# A nanobody against a RelE/ParE family toxin

The target was a RelE/ParE family toxin from a type II toxin-antitoxin system.

Target sequence: MAFKSVTTSYFDKKFSKLTNKNETFKRQVINKLKEIRQHPEIGEPKSHALRGLRGLHISEHFVVVYLIFKDYVIFINLDHHDKAYDPNTMKRLIRRLLEDERLLAALEISDITVDDFARFVTTVGT

Starting nanobody, numbered sequentially along the chain: EVQLVESGGGLVQAGGFLRLSCELRGSTFDNEAMAWFRQAPGKEREFVAGMGVNTEYGEFVKGRFTISRDNAKSTVYLQMSSLKPEDTAIYFCARSFSLLVSEEESQYYYWGRGTQVTVSS

The two are predicted to dock like this:
């Protein structure tokens, strides 16, 4: 099925920082985001402290981290594989999902309540 | 309050040109994708062009239209040339949930009111 995508404010900043002066890498990232939007299941499901997250390599060194909620793909992080899954960073980013204006706007348009999303967020990284 | 305000529509002869503008008010560009859609009488809304971290065009455009942006003015443009009668439509500006351009209107959460473009033969 067709999925809707949302990029969080944090993801946008990381995207800009990492791709600013590398057009080849930028195109690689864009192509992978499109692929994930079409087929969200292709990313490796994570477990334990990262349960609920999925990751997909863009190159040998970089990973995109995302969530699937209903018909949304939510892009959370883009970083070197050594840093992308840092537990403290992920915990903070997951907590801040409930404050992301772009994501909240997407949920409102889809008639998804903040409570439903908040319950989903509590299941991530148990 | 976030608003998208289109301008630049009008009546033009076939083969002519127009430049549409869409000003984002109440916010600044954060690299979120912006797009133009159009809707002709009796037809479904269709994707014309989008610009985010990538740039995409509807298949029917065939090099006739160019999307661009001026970040200092928080404005996205659609430069239309070689206009045909079948380009007659209301043109809508839209803002996405993400950095990625999409042809699917469901990916856009703010919409302008639209501006009429009429191309006479």
């Amino acid at each position: 099925m067709a999925f809707k995508s949302v990029t969080t404010s944090y993801f946008d900043k990381k995207f800009s920082k990492l791709t600013n002066k590398n057009e080849t890498f930028k195109r690689q990232v864009i192509n992978k985001l499109k692929e994930i939007r079409q087929h969200p299941e292709i990313g490796e499901p994570k477990s334990h402290a990262l349960r609920g997250l999925r990751g997909l390599h863009i190159s040998e060194h970089f990973v995109v981290v995302y969530l699937i909620f209903k018909d949304y793909v939510i892009f959370i992080n883009l970083d070197h594989h050594d840093k992308a899954y840092d537990p403290n960073t992920m915990k903070r980013l997951i907590r801040r999902l409930l404050e992301d204006e772009r994501l909240l706007a997407a949920l409102e348009i889809s008639d998804i309540t903040v409570d439903d999303f908040a319950r989903f967020v509590t299941t991530v990284g148990t | 309050e976030v608003q998208l305000v289109e301008s630049g529509g009008g009546l033009v002869q076939a083969g002519g040109f127009l430049r549409l503008s869409c000003e984002l008010r109440g916010s600044t560009f954060d690299n979120e994708a912006m797009a133009w859609f159009r809707q002709a009488p009796g037809k479904e809304r269709e994707f014309v062009a989008g610009m985010g971290v990538n740039t995409e065009y509807g298949e029917f455009v065939k090099g006739r239209f160019t999307i661009s942006r001026d970040n200092a003015k928080s404005t996205v443009y659609l430069q239309m040339s070689s206009l045909k009668p079948e380009d007659t439509a209301i043109y809508f500006c839209a803002r996405s949930f993400s950095l990625l351009v999409s042809e699917e209107e469901s990916q856009y959460y703010y919409w302008g009111r639209g501006t009429q473009v009429t191309v006479s033969s």

All structures and changes in binding described here were computed, and none was measured.

## CDR3 and the target's helices

The first design, p.Leu100Arg, was expected to weaken binding greatly. Leu100, in the binder's CDR3, had rested against the target's Leu33, but with arginine there the complex had no reliable arrangement. A long, positive side chain was probably a poor partner for that leucine, particularly with the target's Lys34 and Arg37 nearby. The starting nanobody remained the current lead.

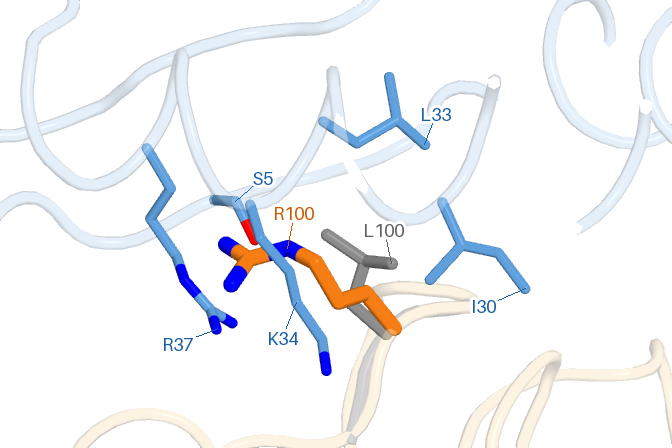
The p.Leu100Arg variant laid onto the earlier pose near target Leu33, Lys34 and Arg37, with the old side chain gray, the new one orange and target residues blue. These views use one predicted model apiece and draw its polar contacts as dashes; the discussion ignores those that don't recur across predictions.

With p.Tyr109Phe, predicted binding went up. The binder's ring lay against the target's Ile109 both before and after losing its hydroxyl, and a wholly nonpolar ring may have suited that neighbor better. The binder's Tyr110 also reached the same isoleucine, while the backbone of its Val53 gained a hydrogen bond to target Lys26. This design became the current lead.

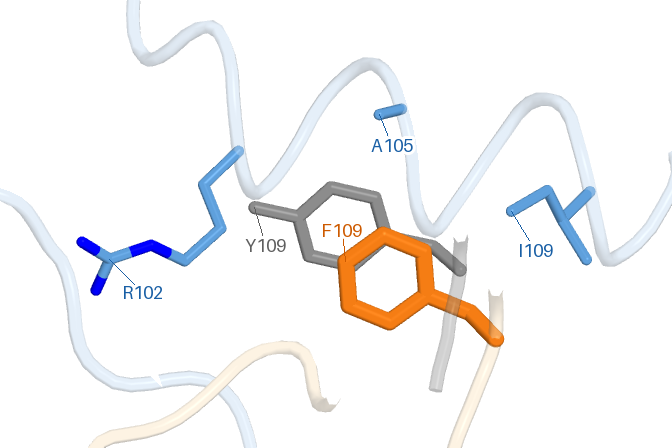
The p.Tyr109Phe mutation beside target Arg102, Ala105 and Ile109.

## Polar contacts in CDR2 and CDR3

Modelled binding under p.Glu56Met, p.Ser98Ala and p.Ser106Asn together was severely impaired. In the current lead, CDR2's Glu56 formed a salt bridge with target Lys34, and CDR3's Ser98 hydrogen-bonded to target Ser5. The binder's Ser106 only grazed target Lys4. Methionine removed the charge and alanine the hydroxyl, so either could have explained why no dependable complex emerged. The design was set aside.

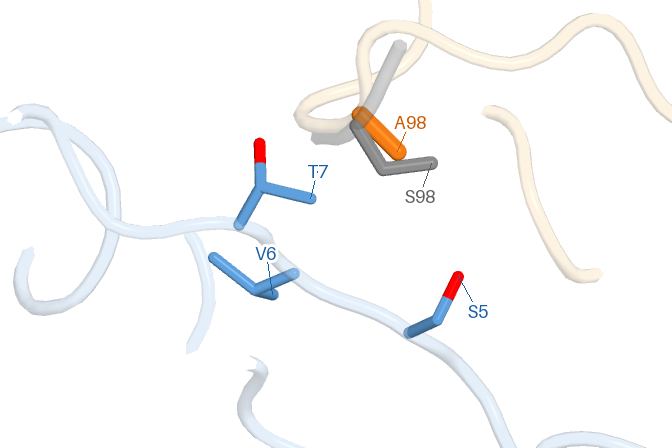
The p.Ser98Ala mutation beside target Ser5, Val6 and Thr7.

The pair p.Glu56Trp and p.Ser106Asp was also expected to weaken binding sharply. It too lacked a credible bound structure and was dropped. Binder Ser98 was intact this time, but a bulky, neutral ring replaced the partner of target Lys34. The lost salt bridge was a plausible common cause, although binder position 106 had changed in both designs as well.

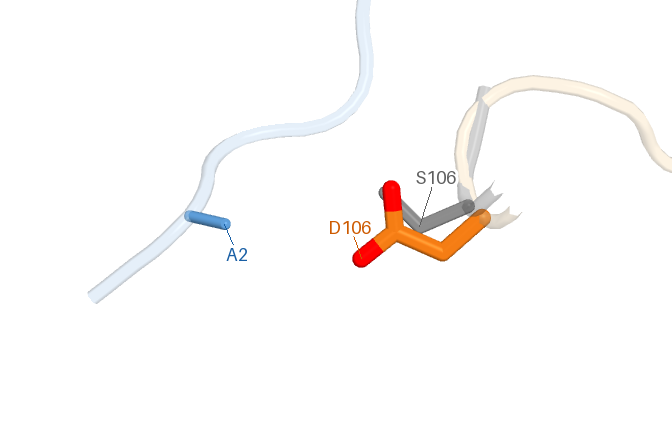
The p.Ser106Asp mutation near target Ala2, with the variant laid onto the earlier pose.

## CDR3 along the target's N-terminal strand and helix

With p.Leu99Lys, predicted binding fell steeply. The binder's Leu99 had hydrogen-bonded through its backbone to target Thr7 and leaned on target Asp12 and Phe15. Lysine might have seemed a match for the aspartate, yet the design found no convincing way to dock and was discarded. The cost of placing a charge beside the phenylalanine may have outweighed any attraction.

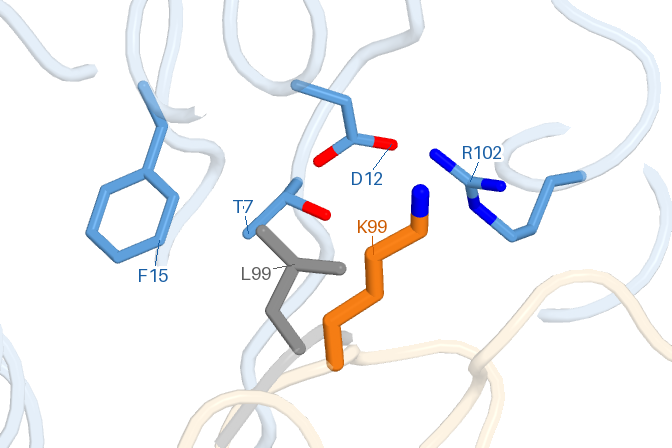
The p.Leu99Lys mutation with target Thr7, Asp12, Phe15 and Arg102.

Computed binding under p.Gln107Arg was badly impaired. The binder's Gln107 had hydrogen-bonded to the backbone of target Phe3 and Ser5. Glutamine's amide can both donate and accept hydrogen bonds, which suits an exposed strand edge, whereas arginine's longer side chain only donates. That mismatch may have been why the complex could not be placed with confidence. The current lead stood.

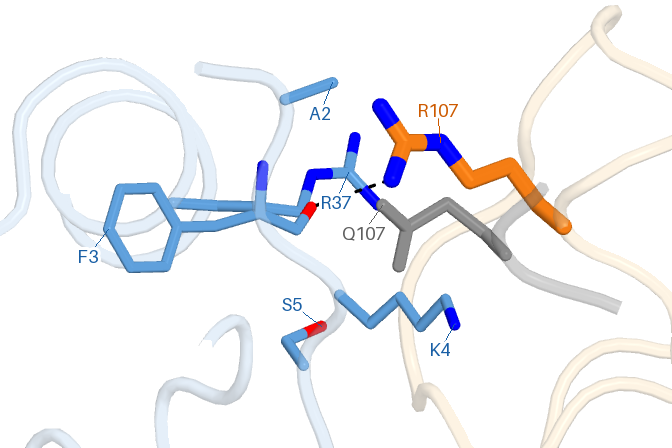
The p.Gln107Arg mutation near target Phe3, Lys4, Ser5 and Arg37.

Combining p.Leu99Phe with p.Gln107Arg was expected to weaken binding heavily. Again no trustworthy complex formed, and neither mutation was kept. The arginine had been very damaging alone, so this design said little about an aromatic ring next to target Phe15, except that it did not make up for the loss.

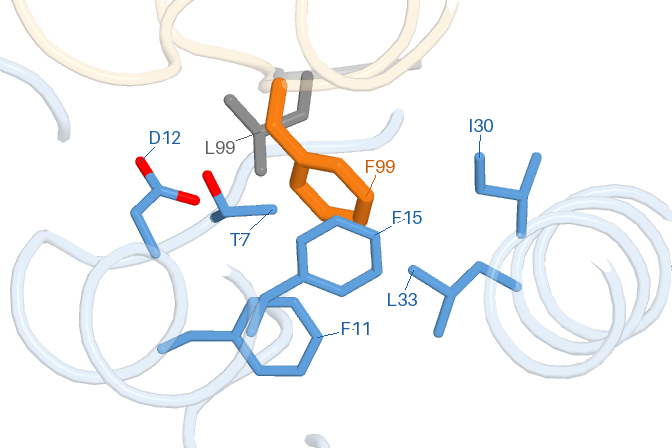
The p.Leu99Phe mutation among target Thr7, Phe11, Asp12, Phe15, Ile30 and Leu33.

With p.Phe97Leu and p.Leu99Ile, modelled binding rose. At binder position 97, leucine kept the backbone pairing with target Thr7 and the contacts with Val6, Arg102 and Ala106. It gave up the target's Ala105 and Ile109 but gained Leu103 and a backbone hydrogen bond to Arg102. The binder's Ile99 retained leucine's contacts and added packing against target Thr7 and Phe11, while its Phe109 traded target Ile109 for Ala106.

Both mutations preserved hydrophobic character while changing shape, which may have let the loop settle more snugly. Neither could be credited alone, and both entered the current lead.

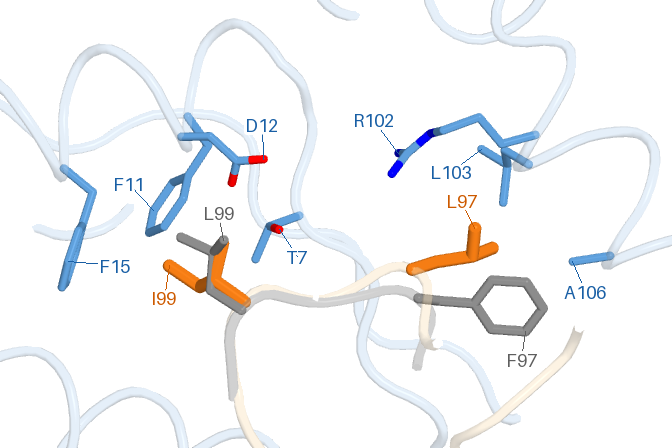
The p.Phe97Leu and p.Leu99Ile mutations with target Thr7, Phe11, Asp12, Phe15, Arg102, Leu103 and Ala106.

## The hydrophobic flanks of CDR3

Predicted binding under p.Phe109Trp was essentially preserved. Like the binder's phenylalanine, tryptophan sat against target Lys4, Tyr72 and Ala106, and it added a hydrogen bond to Tyr72. The site apparently had room for a larger ring, but the extra bond brought no clear benefit. Phenylalanine stayed.

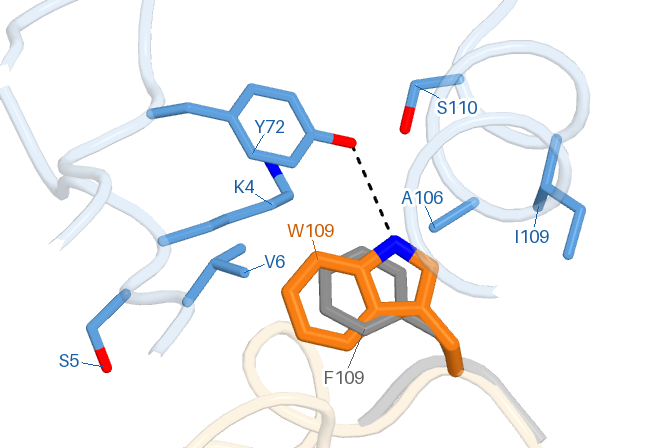
The p.Phe109Trp mutation near target Lys4, Tyr72, Ala106 and Ile109.

The mutation p.Leu100Val was expected to weaken binding drastically. In the current lead, binder Leu100 touched target Ile30 and Leu33, but the shorter valine left no well-defined complex and was rejected. Taken with the arginine result, this suggested that the position needed leucine's reach and shape as well as a nonpolar side chain.

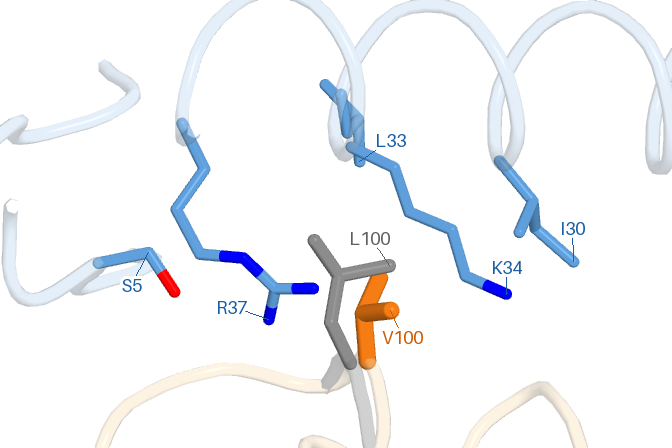
The p.Leu100Val variant laid onto the earlier pose near target Ile30, Leu33, Lys34 and Arg37.

## CDR2 beside Phe15 and Ile30 of the target

With p.Val53Ala, computed binding went up. The binder's alanine still touched target Phe15 and Ile30, and its backbone made a hydrogen bond to target Lys26, a contact that had come and gone with valine. Elsewhere, binder Asn31 met target Asp12 and binder Ser98 met Val6. Binder Ile99 lost its packing against target Thr7 and Phe11, and binder Leu100 moved off Ile30.

A smaller side chain may have let CDR2 approach more closely, though these mixed shifts did not settle the reason. Alanine was carried into the current lead.

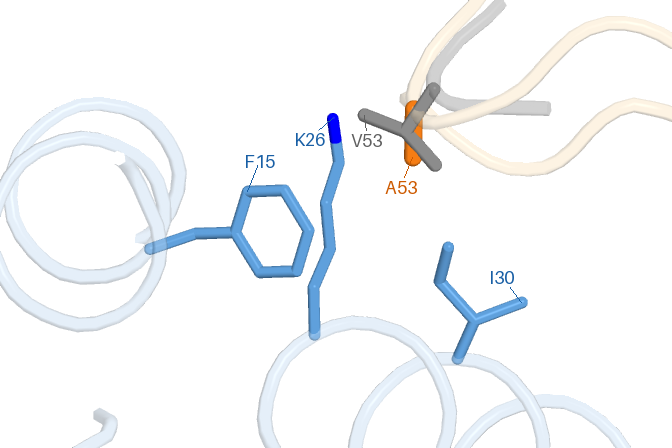
The p.Val53Ala mutation beside target Phe15, Lys26 and Ile30.

Modelled binding under p.Thr55Ile was about the same. Neither threonine nor isoleucine at this CDR2 position made lasting contact with the target, so the added hydrophobic surface presumably had nothing to cover. Threonine was retained.

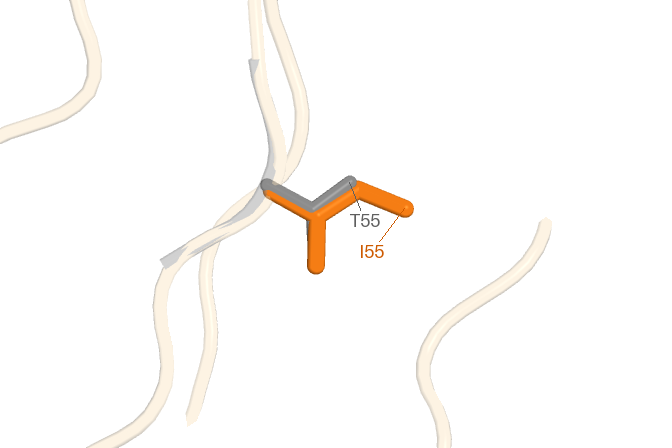
The p.Thr55Ile mutation, with no target residue close enough to be drawn.

## CDR1 and the middle of CDR3

Together, p.Asp30Leu, p.Glu32Gln and p.Ser98Leu were expected to weaken binding substantially. In CDR1, Asp30 had made no stable contact, while Glu32 had formed a salt bridge with target Arg102. The binder's Ser98 had nestled against target Ser5 and Val6, hydrogen-bonding to the former. The design removed the salt bridge and put a bulky side chain in place of that hydroxyl, and its position on the target became uncertain. The damage could not be assigned to one mutation, and none was kept.

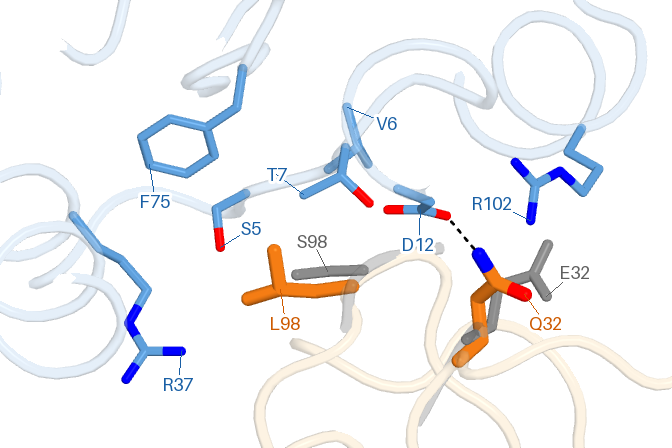
The p.Ser98Leu and p.Glu32Gln mutations with target Ser5, Val6, Thr7 and Arg102.

With p.Asp30Asn, p.Asn31Met and p.Glu32Leu, predicted binding increased. The binder's Asn30 just brushed target Arg102, and its Met31 lay against target Phe15, whereas asparagine had touched Asp12. Binder Leu32 packed against Arg102 in place of the salt bridge. Further off, binder Leu97, Ile99 and Gln107 picked up packing with target Ala106, Phe11 and Arg37, respectively, while binder Ala53 lost its hydrogen bond to Lys26.

Methionine fits well against aromatic rings, and leucine can cover the hydrocarbon stem of an arginine, so added nonpolar contact was a plausible source of the shared gain. The salt bridge was dispensable here, which cast more suspicion on the previous design's p.Ser98Leu. All three CDR1 mutations joined the current lead.

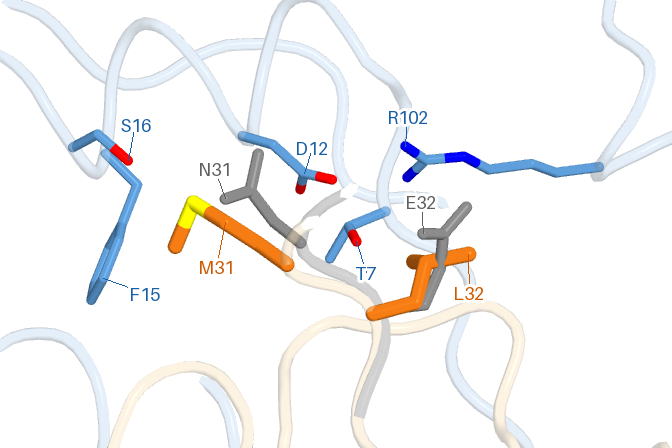
The p.Asn31Met and p.Glu32Leu mutations near target Asp12, Phe15 and Arg102.

## CDR3 between the target's strand and Arg37

Computed binding under p.Leu97Asp, p.Gln107His and p.Tyr110Phe was greatly impaired, although the complex still held a defined arrangement. The binder's Asp97 kept its backbone pairing with target Thr7 and still touched Arg102 and Ala106, but lost Val6. Binder His107 rested on target Lys4, giving up glutamine's contact with Arg37 and its hydrogen bonds to the Phe3 and Ser5 backbone. Binder position 110 lost its faint contact with target Ala105.

Binder Leu100 and Val101 gained contacts with target Arg37, Ile99 traded target Phe11 for Thr7, and Phe109 left target Lys4. A charge in a largely nonpolar site and the lost strand hydrogen bonds were both likely costs. The current lead was unchanged.

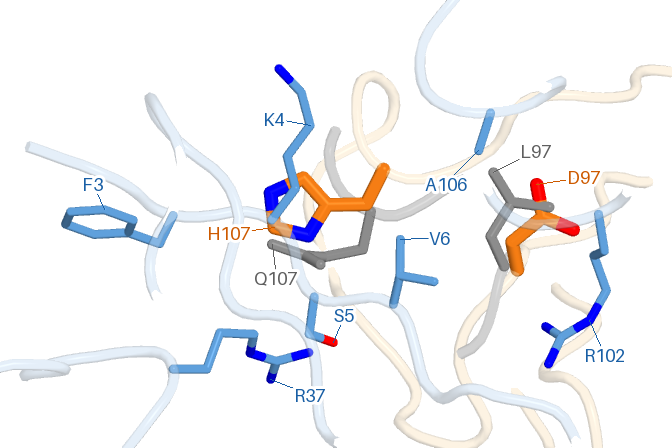
The p.Leu97Asp and p.Gln107His mutations with target Phe3, Lys4, Ser5, Val6, Arg102 and Ala106.

The mutation p.Ser102Thr was expected to leave binding much as it was. Serine and threonine at this binder position both only skimmed target Arg37, so the extra methyl group probably had little to act on. Serine stayed.

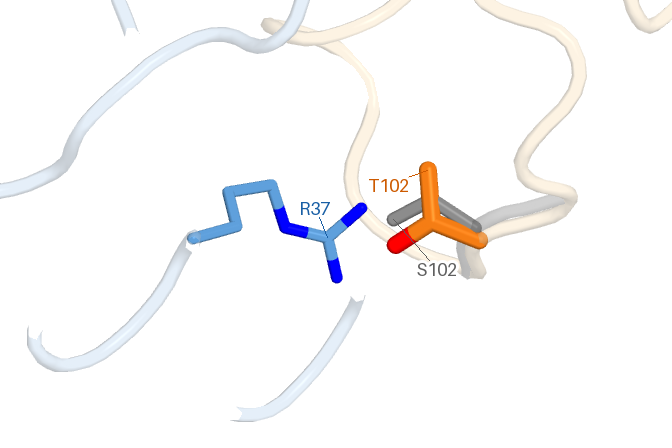
The p.Ser102Thr mutation beside target Arg37.

## The whole interface

The best design overall carried p.Asp30Asn, p.Asn31Met, p.Glu32Leu, p.Val53Ala, p.Phe97Leu, p.Leu99Ile and p.Tyr109Phe. Its interface was modelled with confidence, and its predicted binding was far better than that of the starting nanobody.

Final sequence: EVQLVESGGGLVQAGGFLRLSCELRGSTFNMLAMAWFRQAPGKEREFVAGMGANTEYGEFVKGRFTISRDNAKSTVYLQMSSLKPEDTAIYFCARSLSILVSEEESQYFYWGRGTQVTVSS

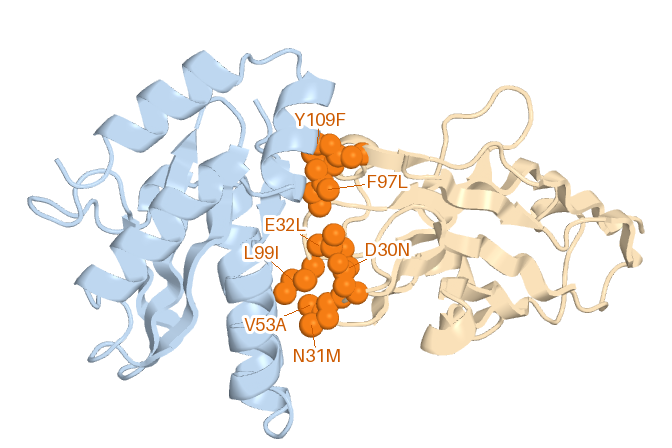
The final complex, with the target pale blue, the binder pale orange and side chains that differ from the start shown as orange spheres.

The predictions favored a CDR3 fastened to the target's N-terminal strand. The backbones of binder residues 97 and 99 bonded to Thr7, the small hydroxyl of Ser98 to Ser5, and the amide of Gln107 to the Phe3 and Ser5 backbone. In CDR2, they favored keeping Glu56 opposite target Lys34, though neither Glu56 nor Ser98 was ever changed alone.

Around those polar anchors, the models preferred nonpolar side chains of the right shape. These were leucine at binder position 97 against target Val6 and Ala106, isoleucine at 99 against Phe11 and Phe15, and leucine at 100 against Leu33. Phenylalanine or tryptophan suited binder position 109 by target Tyr72, and a small alanine suited 53 by Phe15 and Ile30. Methionine at 31 and leucine at 32, introduced along with Asn30, covered target Phe15 and Arg102. The conservative change at binder position 102 and the isoleucine at 55 made little difference.

The predictions argued against positive charges at binder positions 99, 100 and 107, and against shortening Leu100. Combinations that replaced Glu56 or Ser98, or paired aspartate at 97 with histidine at 107, were also strongly disfavored.